# Redesigning a Minibinder Against an ACT Domain-Containing Protein, One Mutation at a Time

## The starting design and how it sits

The target is an ACT domain-containing protein from a Chloroflexota bacterium. ACT domains are small regulatory modules, many of which bind amino acids.

Target sequence: MLQEDHTMQAFIVEAANRPGELARVAETISARGVNVEAFCLSYGNKGAAAFLASDEKGIRSALDGQGFTYHQVPLLTISLEDKPGQVAWAAKRLGDAGVNIDLFAPVDYGTDHKATIAIGVDKVDEARRALSDHLTEWTIPERAFAGTLSR

The binder is a minibinder of 93 residues.

Starting design: DASSLTVDGNTLSYRDSDGNDLTFIVDRDGDDFEAELIFNGETFEIDSDESSVEVDVDDDGNTVTIDWFRFNFDDSWYFRVRYRGISFYWMVS

The predicted pose of the binder on its target:
């Protein structure tokens, strides 16, 4: 398996929607020296947050070790012009292909007026075919923090 | 000690397990914003004329990095606050 073929996974934690639970998930992952990104999908703590890290084994070990309930969704990364209607168009293409969207996050903005968007989907191969002309690459940095997290 | 995280649209509040308090407050004004970072009671004003900022929040080497993006497709600001290996990313509409 080559890293270029790897589909990044978002970890959607379905634990209680309390502020302490989300923070504990993030800190459990980070304490292993793994940089973590938390997409706060819906505020009001409705029991979901999406976590991404380059060390997916580290995330899984942290979540399993603490007994969190979670599921993984593969991420599709696309590039769209930053114009009204473009997101609706992409969502319709995925819906017409029978693909559910579990996560939607614009993650970067280029100098070419295009947004890089990470989309968590249930059927990644179908999603790639539906949006094949818009596929792009994006990943979060793999570098651990300089120094330790136990300050 | 119990850590906590809340995001209520324009305010991120995070307390780490060491008891440090981090608050990031955004006041959106159309296509602009004003923001401040509060770390353990000390306020750091954020200059929205930049695209990102890095703040040394104490003498112990703690750093907070803040990035933001404005997207036309949903007319929203997105903020990323990074502290101690954790990035919090959310939308302010």
């Amino acid at each position: 398996m080559l890293q270029e073929d790897h589909t990044m996974q978002a970890f959607i934690v379905e634990a209680a929607n309390r502020p302490g639970e989300l923070a504990r998930v993030a800190e459990t992952i980070s304490a292993r020296g793994v940089n973590v990104e938390a997409f706060c999908l819906s505020y009001g703590n409705k029991g979901a947050a999406a976590f991404l890290a380059s060390d997916e084994k580290g995330i899984r070990s942290a979540l399993d070790g603490q007994g969190f309930t979670y599921h993984q969704v593969p991420l599709l990364t696309i590039s769209l012009e930053d114009k009204p209607g473009q997101v609706a168009w992409a969502a319709k293409r995925l819906g017409d292909a029978g693909v559910n969207i579990d996560l939607f996050a614009p993650v970067d903005y280029g100098t070419d007026h295009k947004a890089t968007i990470a989309i968590g989907v249930d059927k990644v191969d179908e999603a790639r075919r539906a949006l094949s002309d818009h596929l792009t690459e994006w990943t979060i940095p793999e570098r651990a923090f300089a120094g330790t997290l136990s300050r | 000690d119990a850590s906590s995280l809340t995001v209520d649209g324009n305010t991120l509040s995070y307390r780490d397990s060491d008891g440090n308090d981090l608050t990031f407050i955004v006041d959106r004004d159309g296509d602009d914003f004003e923001a401040e970072l509060i770390f353990n009671g000390e306020t750091f004003e954020i200059d929205s004329d930049e695209s990102s900022v890095e703040v040394d929040v104490d003498d112990d080497g703690n750093t907070v990095t803040i990035d933001w993006f404005r997207f036309n497709f949903d007319d929203s600001w997105y903020f990323r606050v990074r502290y101690r290996g954790i990035s919090f990313y959310w939308m302010v509409s």

The structures and outcomes here are all computed, not measured: they are plausible model predictions that no experiment has checked.

In the starting model, the binder's Ser87 and Tyr89 pair through their backbones with the target strand holding Val36, Ala38 and Cys40. Ile86 sits beside them against target Ala26, Glu27, Ser30 and Val36. Tyr14 and Ser17 meet target Glu27. On the other side, Phe69, Phe71 and Phe73 lie along a surface that includes target Asp82, Pro106 and Tyr109. Tyr78 rests on target Pro106, and Arg80 forms a salt bridge with target Glu37.

## Trial 1: Arg84 to His

Where does the Arg84 to His variant stand relative to the working design in predicted binding?

Result: Level with it, by prediction, so the working design stays as it was. Residue 84 is in a loop, where its backbone hydrogen-bonds to target Ser30. That bond is present with either residue. Because the backbone makes it, changing the side chain probably matters little.

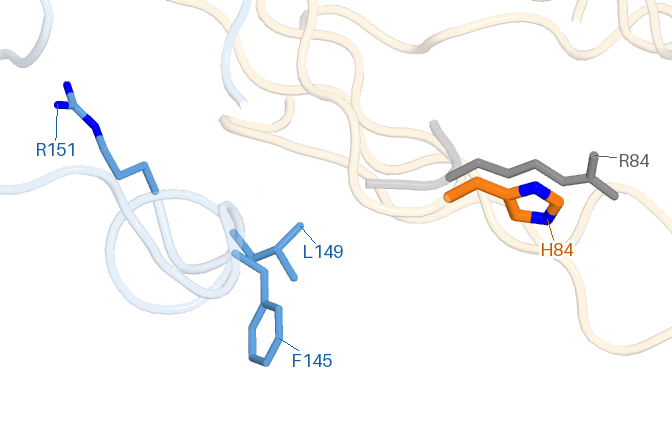
Arg84 to His, with the old side chain gray, the new one orange, and the target's Phe145, Leu149 and Arg151 blue. Each close-up shows one of several predicted models, with close polar atoms joined by dashes; the text follows the consensus of the predictions, so the two can differ.

## Trial 2: Tyr78 to Trp

Is the Tyr78 to Trp variant predicted to be worse at binding than the working design?

Result: No, it is predicted to be better, and it becomes the working design. Residue 78, on a strand, lies against target Pro106 before and after. Nearby, binder Arg82 gains contacts with target Asn35 and Glu37, while Arg80 loses its salt bridge to Glu37. A likely reason for the gain is that Trp offers a larger aromatic surface to the proline.

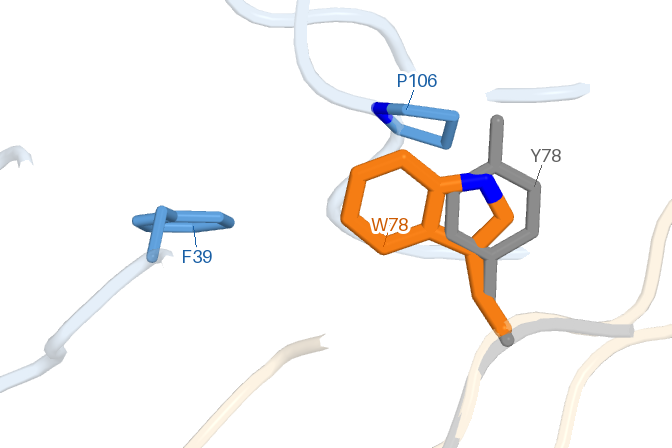
Tyr78 to Trp, beside the target's Phe39 and Pro106.

## Trial 3: Tyr14 to Leu and Phe88 to Thr

Do Tyr14 to Leu and Phe88 to Thr together weaken predicted binding?

Result: No, predicted binding looks unaffected, and the pair is not carried forward. Tyr14 had touched target Ala23 and Glu27 and hydrogen-bonded to Glu27; Leu14 has no lasting contact. Residue 88 only grazes the target in either form. Binder Ser3 picks up a hydrogen bond to Glu27, though Ser17 loses its side-chain bond there. Such exchanges may offset the loss, but the contacts do not settle it.

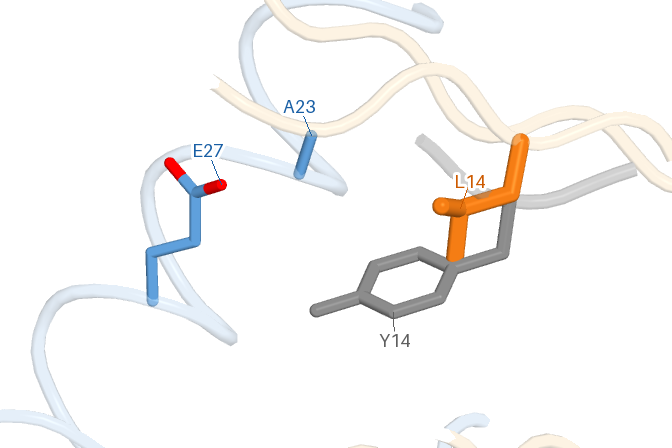
Tyr14 to Leu, beside the target's Ala23 and Glu27.

## Trial 4: Arg84 to Lys and Ser87 to Ala

Is binding predicted to be preserved, improved or reduced following Arg84 to Lys and Ser87 to Ala?

Result: Improved, according to the model, and both mutations enter the working design. Yet their own contacts are unchanged: the backbone of residue 84 still bonds to target Ser30, and residue 87 still pairs with target Val36 and Ala38 and rests on Glu37. The one new contact is a hydrogen bond from the backbone of binder Met91 to target Tyr43. The contacts do not explain the gain well, and the two mutations cannot be separated.

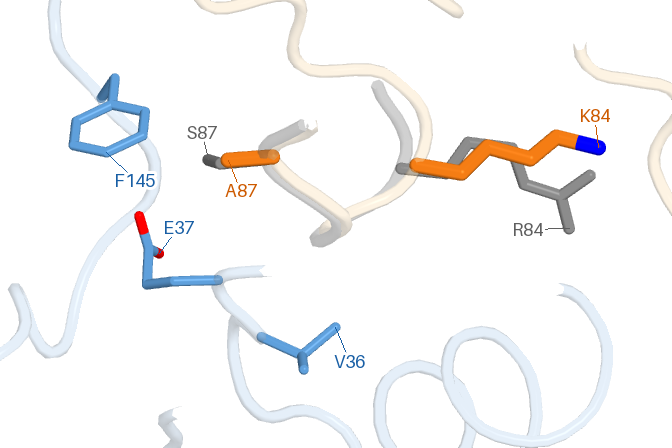
Ser87 to Ala and Arg84 to Lys, beside the target's Val36, Glu37 and Phe145.

## Trial 5: Glu54 to Lys and Phe71 to Tyr

Is the binder predicted to bind better with Glu54 to Lys and Phe71 to Tyr?

Result: No, about the same by prediction, so neither is kept. Glu54 had only brushed target Thr148 and Leu149, and Lys54 loses even that. Tyr71 keeps Phe71's contacts with target Pro106, Tyr109 and Ala115, and its side chain adds a hydrogen bond to the backbone of Asp108. That extra bond brings no visible net gain, perhaps because other contacts shift, including the loss of Met91's bond to Tyr43.

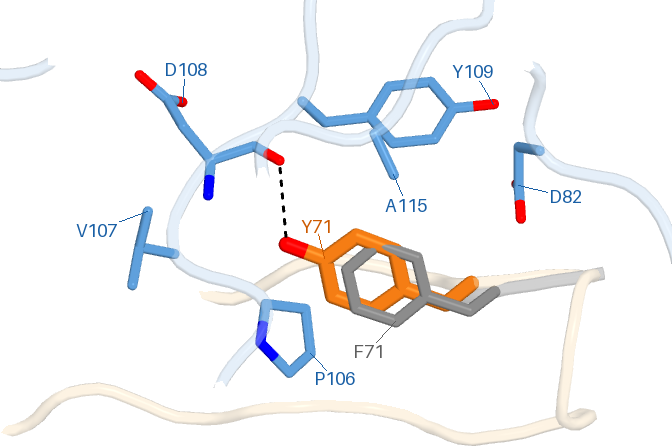
Phe71 to Tyr, beside the target's Asp82, Pro106, Val107, Asp108, Tyr109 and Ala115.

## Trial 6: Trp78 to Phe

Where does the Trp78 to Phe variant stand relative to the working design in predicted binding?

Result: Behind it, by prediction, so Trp78 stays. Trp78 lies against target Ala105 and Pro106, whereas Phe78 reaches only Pro106. Phe is still aromatic but smaller, so the probable cost is lost nonpolar contact. This agrees with the gain seen when Trp replaced Tyr.

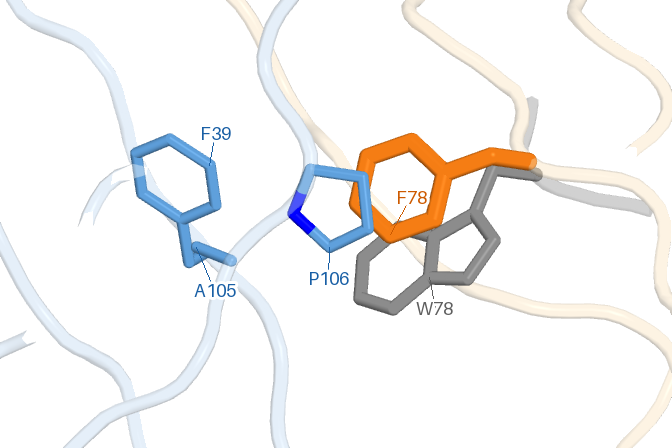
Trp78 to Phe, beside the target's Phe39, Ala105 and Pro106.

## Trial 7: Ile86 to Asn

Is the Ile86 to Asn variant predicted to be worse at binding than the working design?

Result: Yes, far worse in the model, and Ile86 is retained. Ile86 nestles against target Ala26, Glu27, Ser30 and Val36. Asn86 keeps only Ala26 from that set and adds a hydrogen bond to Ser30. The backbone bond from binder Lys84 to Ser30 also disappears. One polar bond probably does not repay the loss of a greasy side chain in a largely nonpolar spot.

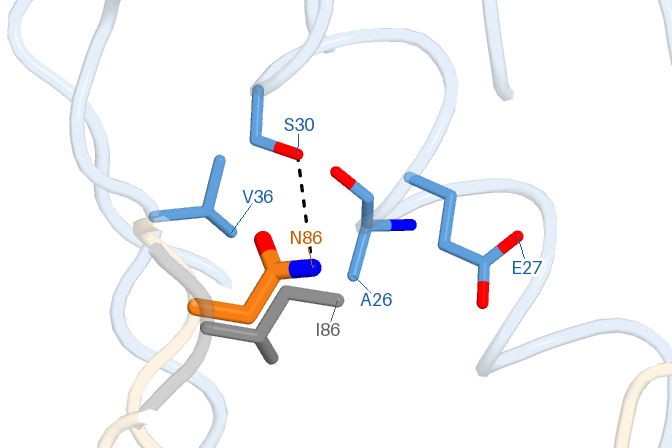
Ile86 to Asn, beside the target's Ala26, Glu27, Ser30 and Val36.

## Trial 8: Glu50 to Asp

Does Glu50 to Asp weaken predicted binding?

Result: No, predicted binding looks unaffected, and the working design stands. Residue 50 is in a loop and has no lasting target contact in either form. Asp is slightly shorter than Glu but carries the same charge, so little change would be expected here.

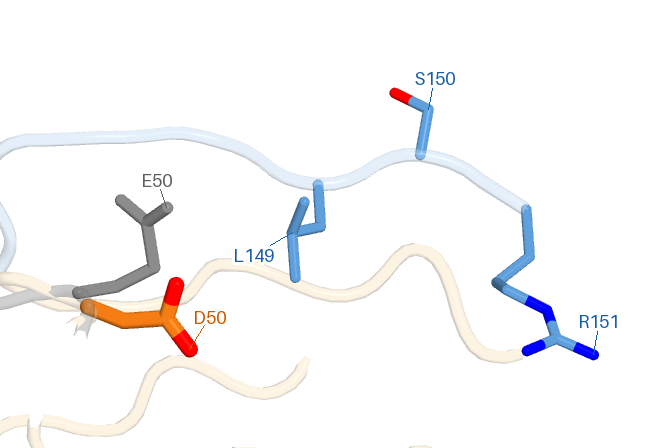
Glu50 to Asp, beside the target's Leu149, Ser150 and Arg151.

## Trial 9: Arg80 to Ile

Is binding predicted to be preserved, improved or reduced following Arg80 to Ile?

Result: Reduced, and by a large margin in the model, so Arg80 is kept. In the working design its side chain hydrogen-bonds to the backbone of target Val107. Ile80 has no lasting target contact, and binder Phe73 also loses its contact with target Lys83. Ile's side chain cannot hydrogen-bond, which is the likeliest reason for the drop.

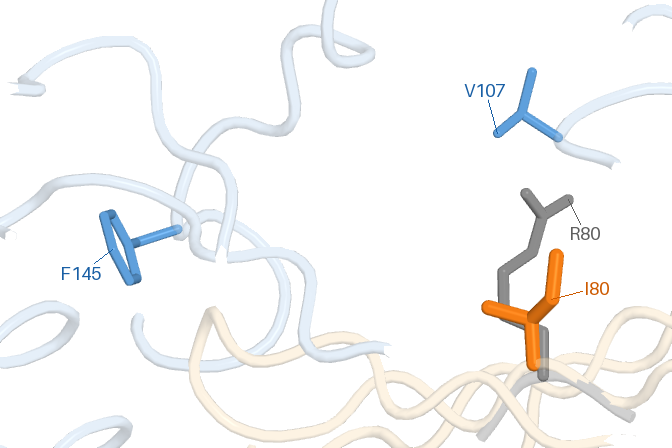
Arg80 to Ile, beside the target's Val107 and Phe145.

## Trial 10: Ser3 to Pro and Arg15 to Tyr

Is the binder predicted to bind better with Ser3 to Pro and Arg15 to Tyr?

Result: No, about the same by prediction, and neither is adopted. Ser3 had lightly touched target Gly20, Ala23, Arg24 and Glu27; Pro3 sits more firmly against the last three. Residue 15 only skims Glu27 in both forms. The firmer contact at position 3 may simply be worth little, or be offset by the loss of Met91's backbone bond to target Tyr43.

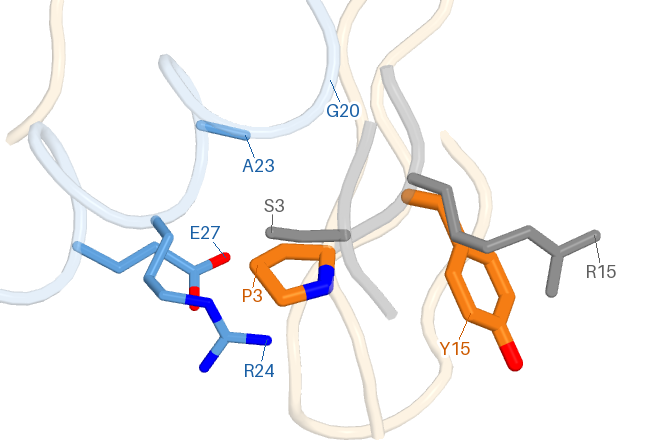
Ser3 to Pro and Arg15 to Tyr, beside the target's Gly20, Ala23, Arg24 and Glu27.

## Trial 11: Arg80 to His

Where does the Arg80 to His variant stand relative to the working design in predicted binding?

Result: Behind it, by prediction, so Arg80 remains. His80 gives up the bond to the backbone of target Val107 and instead hydrogen-bonds to, and rests against, target Glu37. Meanwhile binder Tyr89 loses its own bond to Glu37. His is shorter than Arg, and a polar contact with Glu37 does not seem to replace the one with Val107.

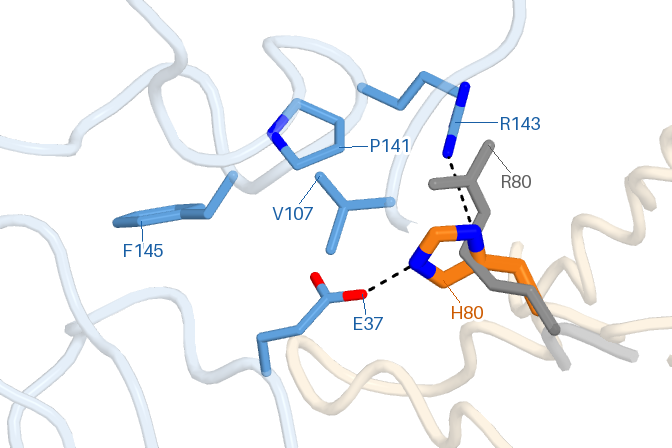
Arg80 to His, beside the target's Glu37, Val107, Pro141, Arg143 and Phe145.

## Trial 12: Tyr89 to Phe

Is the Tyr89 to Phe variant predicted to be worse at binding than the working design?

Result: Yes, far worse in the model, and Tyr89 stays. The backbone pairing with target Ala38 and Cys40 survives, and Phe89 still lies against target Phe39, now with Pro106 and Val107. What goes is the side-chain hydrogen bond to target Glu37, along with the contact against that residue. Phe lacks Tyr's hydroxyl, so losing this polar link to a charged residue is the probable cost.

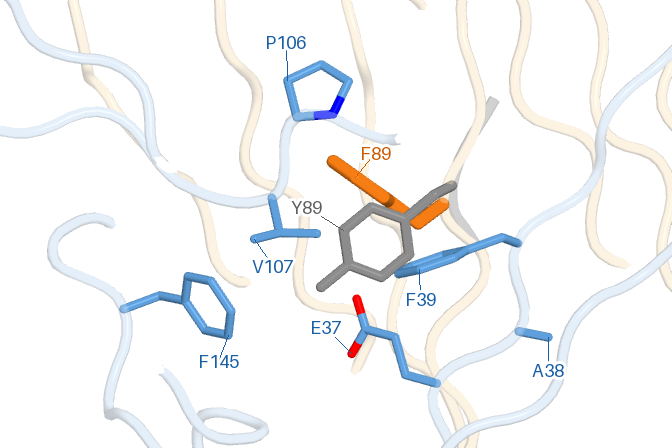
Tyr89 to Phe, beside the target's Glu37, Ala38, Phe39, Pro106, Val107 and Phe145.

## Trial 13: Phe69 to Asn and Gly85 to Arg

Do Phe69 to Asn and Gly85 to Arg together weaken predicted binding?

Result: No, the pair is predicted to strengthen it, and both enter the working design. Asn69 still rests on target Tyr109, and its side chain adds a hydrogen bond to the backbone of Thr111. Arg85 keeps the backbone pairing with target Val36, while its new side chain bonds to the backbone of Gly33 and covers Gly33 and Val34. Both replacements add polar reach, a plausible source of the gain, but this trial cannot divide the credit.

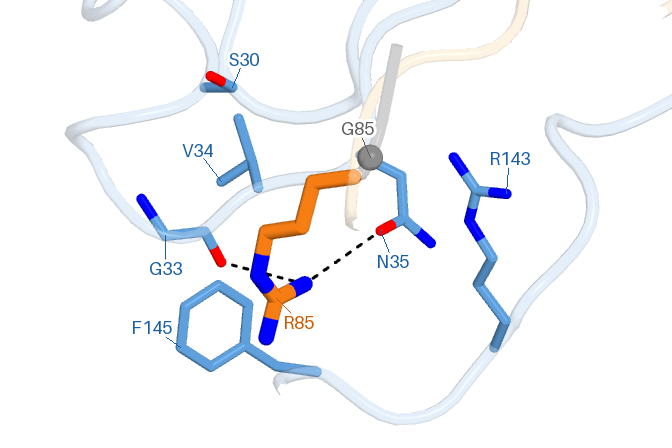
Gly85 to Arg, beside the target's Ser30, Gly33, Val34, Asn35, Arg143 and Phe145.

## Trial 14: Arg80 to Glu

Is binding predicted to be preserved, improved or reduced following Arg80 to Glu?

Result: Reduced, the model suggests, so Arg80 is kept. Arg80 bonds to the backbone of target Val107 and lies against Tyr109. Glu80 loses both, and although it gains a salt bridge with target Arg143, it sits near the like-charged Glu37. The binder's pose shifts as well. Repulsion between the two acids is a reasonable explanation.

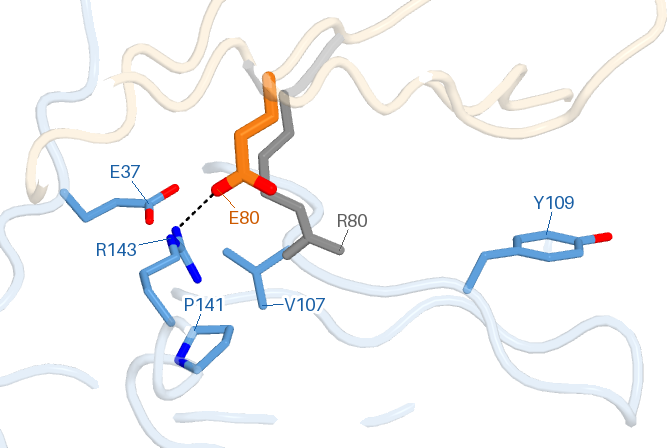
Arg80 to Glu, beside the target's Glu37, Val107, Tyr109, Pro141 and Arg143.

## Trial 15: Phe71 to Tyr and Phe88 to Arg

Is the binder predicted to bind better with Phe71 to Tyr and Phe88 to Arg?

Result: No, far worse by prediction, and both are dropped. Tyr71 keeps target Pro106, Tyr109 and Ala115 but loses Asp82. Arg88, like Phe88, makes only glancing contact. Elsewhere, Leu5 leaves target Cys40 and Trp78 leaves Tyr109. Phe71 to Tyr was tolerated in an earlier pairing, which casts some suspicion on Arg88, but the contacts do not explain so large a drop and no trial isolates either mutation.

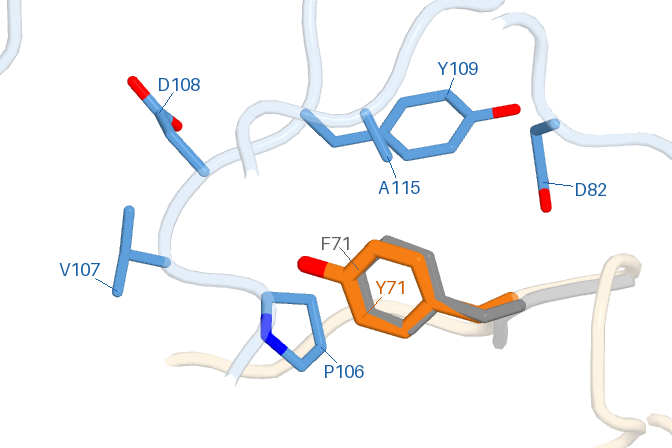
Phe71 to Tyr, beside the target's Asp82, Pro106, Val107, Asp108, Tyr109 and Ala115.

## Trial 16: Arg85 to Ala

Where does the Arg85 to Ala variant stand relative to the working design in predicted binding?

Result: Behind it, by prediction, so Arg85 stays. Ala85 keeps the backbone pairing with target Val36 and touches Ser30, but the side-chain bond to Gly33's backbone and the cover over Gly33 and Val34 are gone. Ala is too small and nonpolar to supply them, which suggests that Arg85's side chain earns its place.

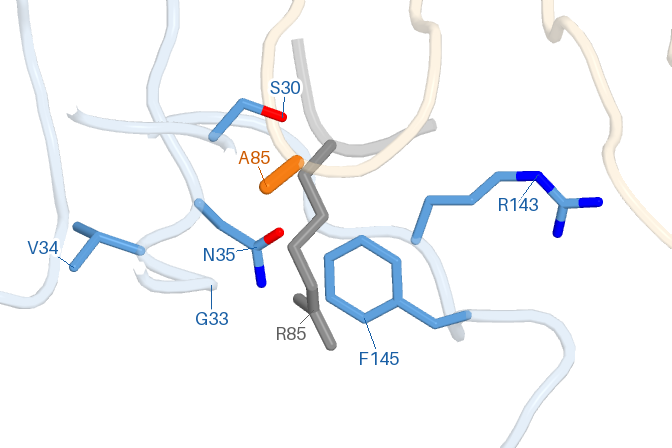
Arg85 to Ala, beside the target's Ser30, Gly33, Val34, Asn35, Arg143 and Phe145.

## Trial 17: Arg85 to Gly and Tyr89 to Phe

Is the variant with Arg85 to Gly and Tyr89 to Phe predicted to be worse at binding than the working design?

Result: Yes, far worse in the model, and neither is kept. Gly85 has only slight contact with the target, without Arg85's bonds to Gly33 and Val36. Phe89 again loses the hydrogen bond to target Glu37 while keeping its backbone pairing. The shares cannot be separated here, but the drop fits the earlier losses when Tyr89 became Phe alone and Arg85 became Ala alone.

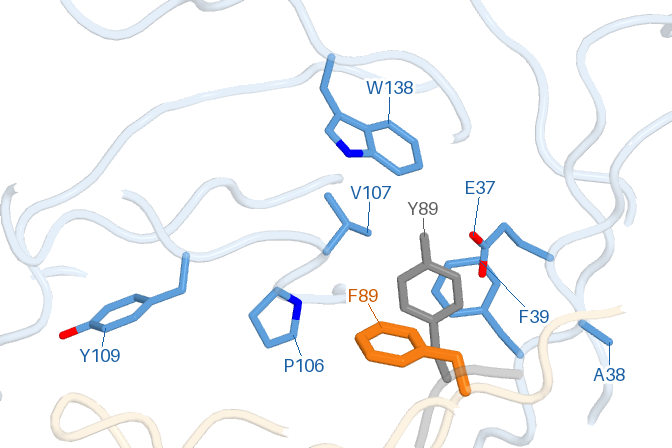
Tyr89 to Phe, beside the target's Glu37, Ala38, Phe39, Pro106, Val107, Tyr109 and Trp138.

## The final design

The best design is the one formed at Phe69 to Asn and Gly85 to Arg. It also carries Tyr78 to Trp, Arg84 to Lys and Ser87 to Ala, and is predicted to bind far better than the starting design.

Final design: DASSLTVDGNTLSYRDSDGNDLTFIVDRDGDDFEAELIFNGETFEIDSDESSVEVDVDDDGNTVTIDWNRFNFDDSWWFRVRYKRIAFYWMVS

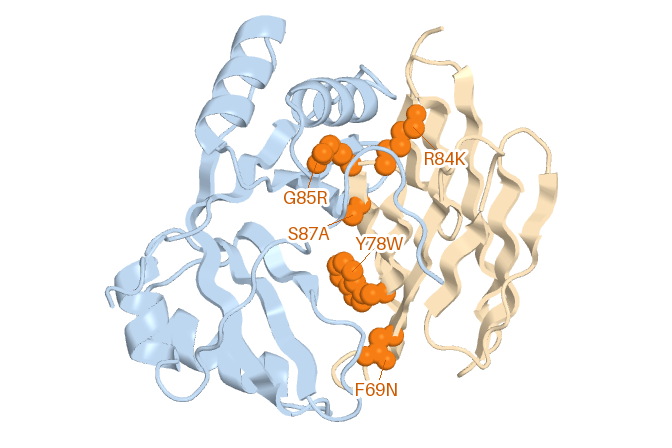
The whole final complex, with the target pale blue, the binder pale orange, and the side chains that differ from the start shown as orange spheres.

## What this target wants from a binder

The predictions favor a large aromatic side chain at binder position 78, against target Ala105 and Pro106: Trp does better than Tyr or Phe. At 86 they favor a nonpolar residue such as Ile, in the pocket formed by target Ala26, Glu27, Ser30 and Val36; polar Asn costs a great deal.

Position 89 wants Tyr, which joins backbone pairing to a side-chain bond with target Glu37. Position 80 wants Arg, which reaches the backbone of target Val107; Ile, His and Glu all fall behind. Near Glu37, an added negative charge looks unwise.

At 85, Arg is favored over Ala for its hold on target Gly33 and Val34. Asn69 is promising, but it was tested only alongside Arg85, and the benefit of Lys84 and Ala87 is likewise shared and unexplained.

Position 50 appears tolerant, as does 84 to His. Positions 3, 14 and 15 also look forgiving, though only in paired trials. Arg at 88 calls for caution, since it was part of a pair that fared badly.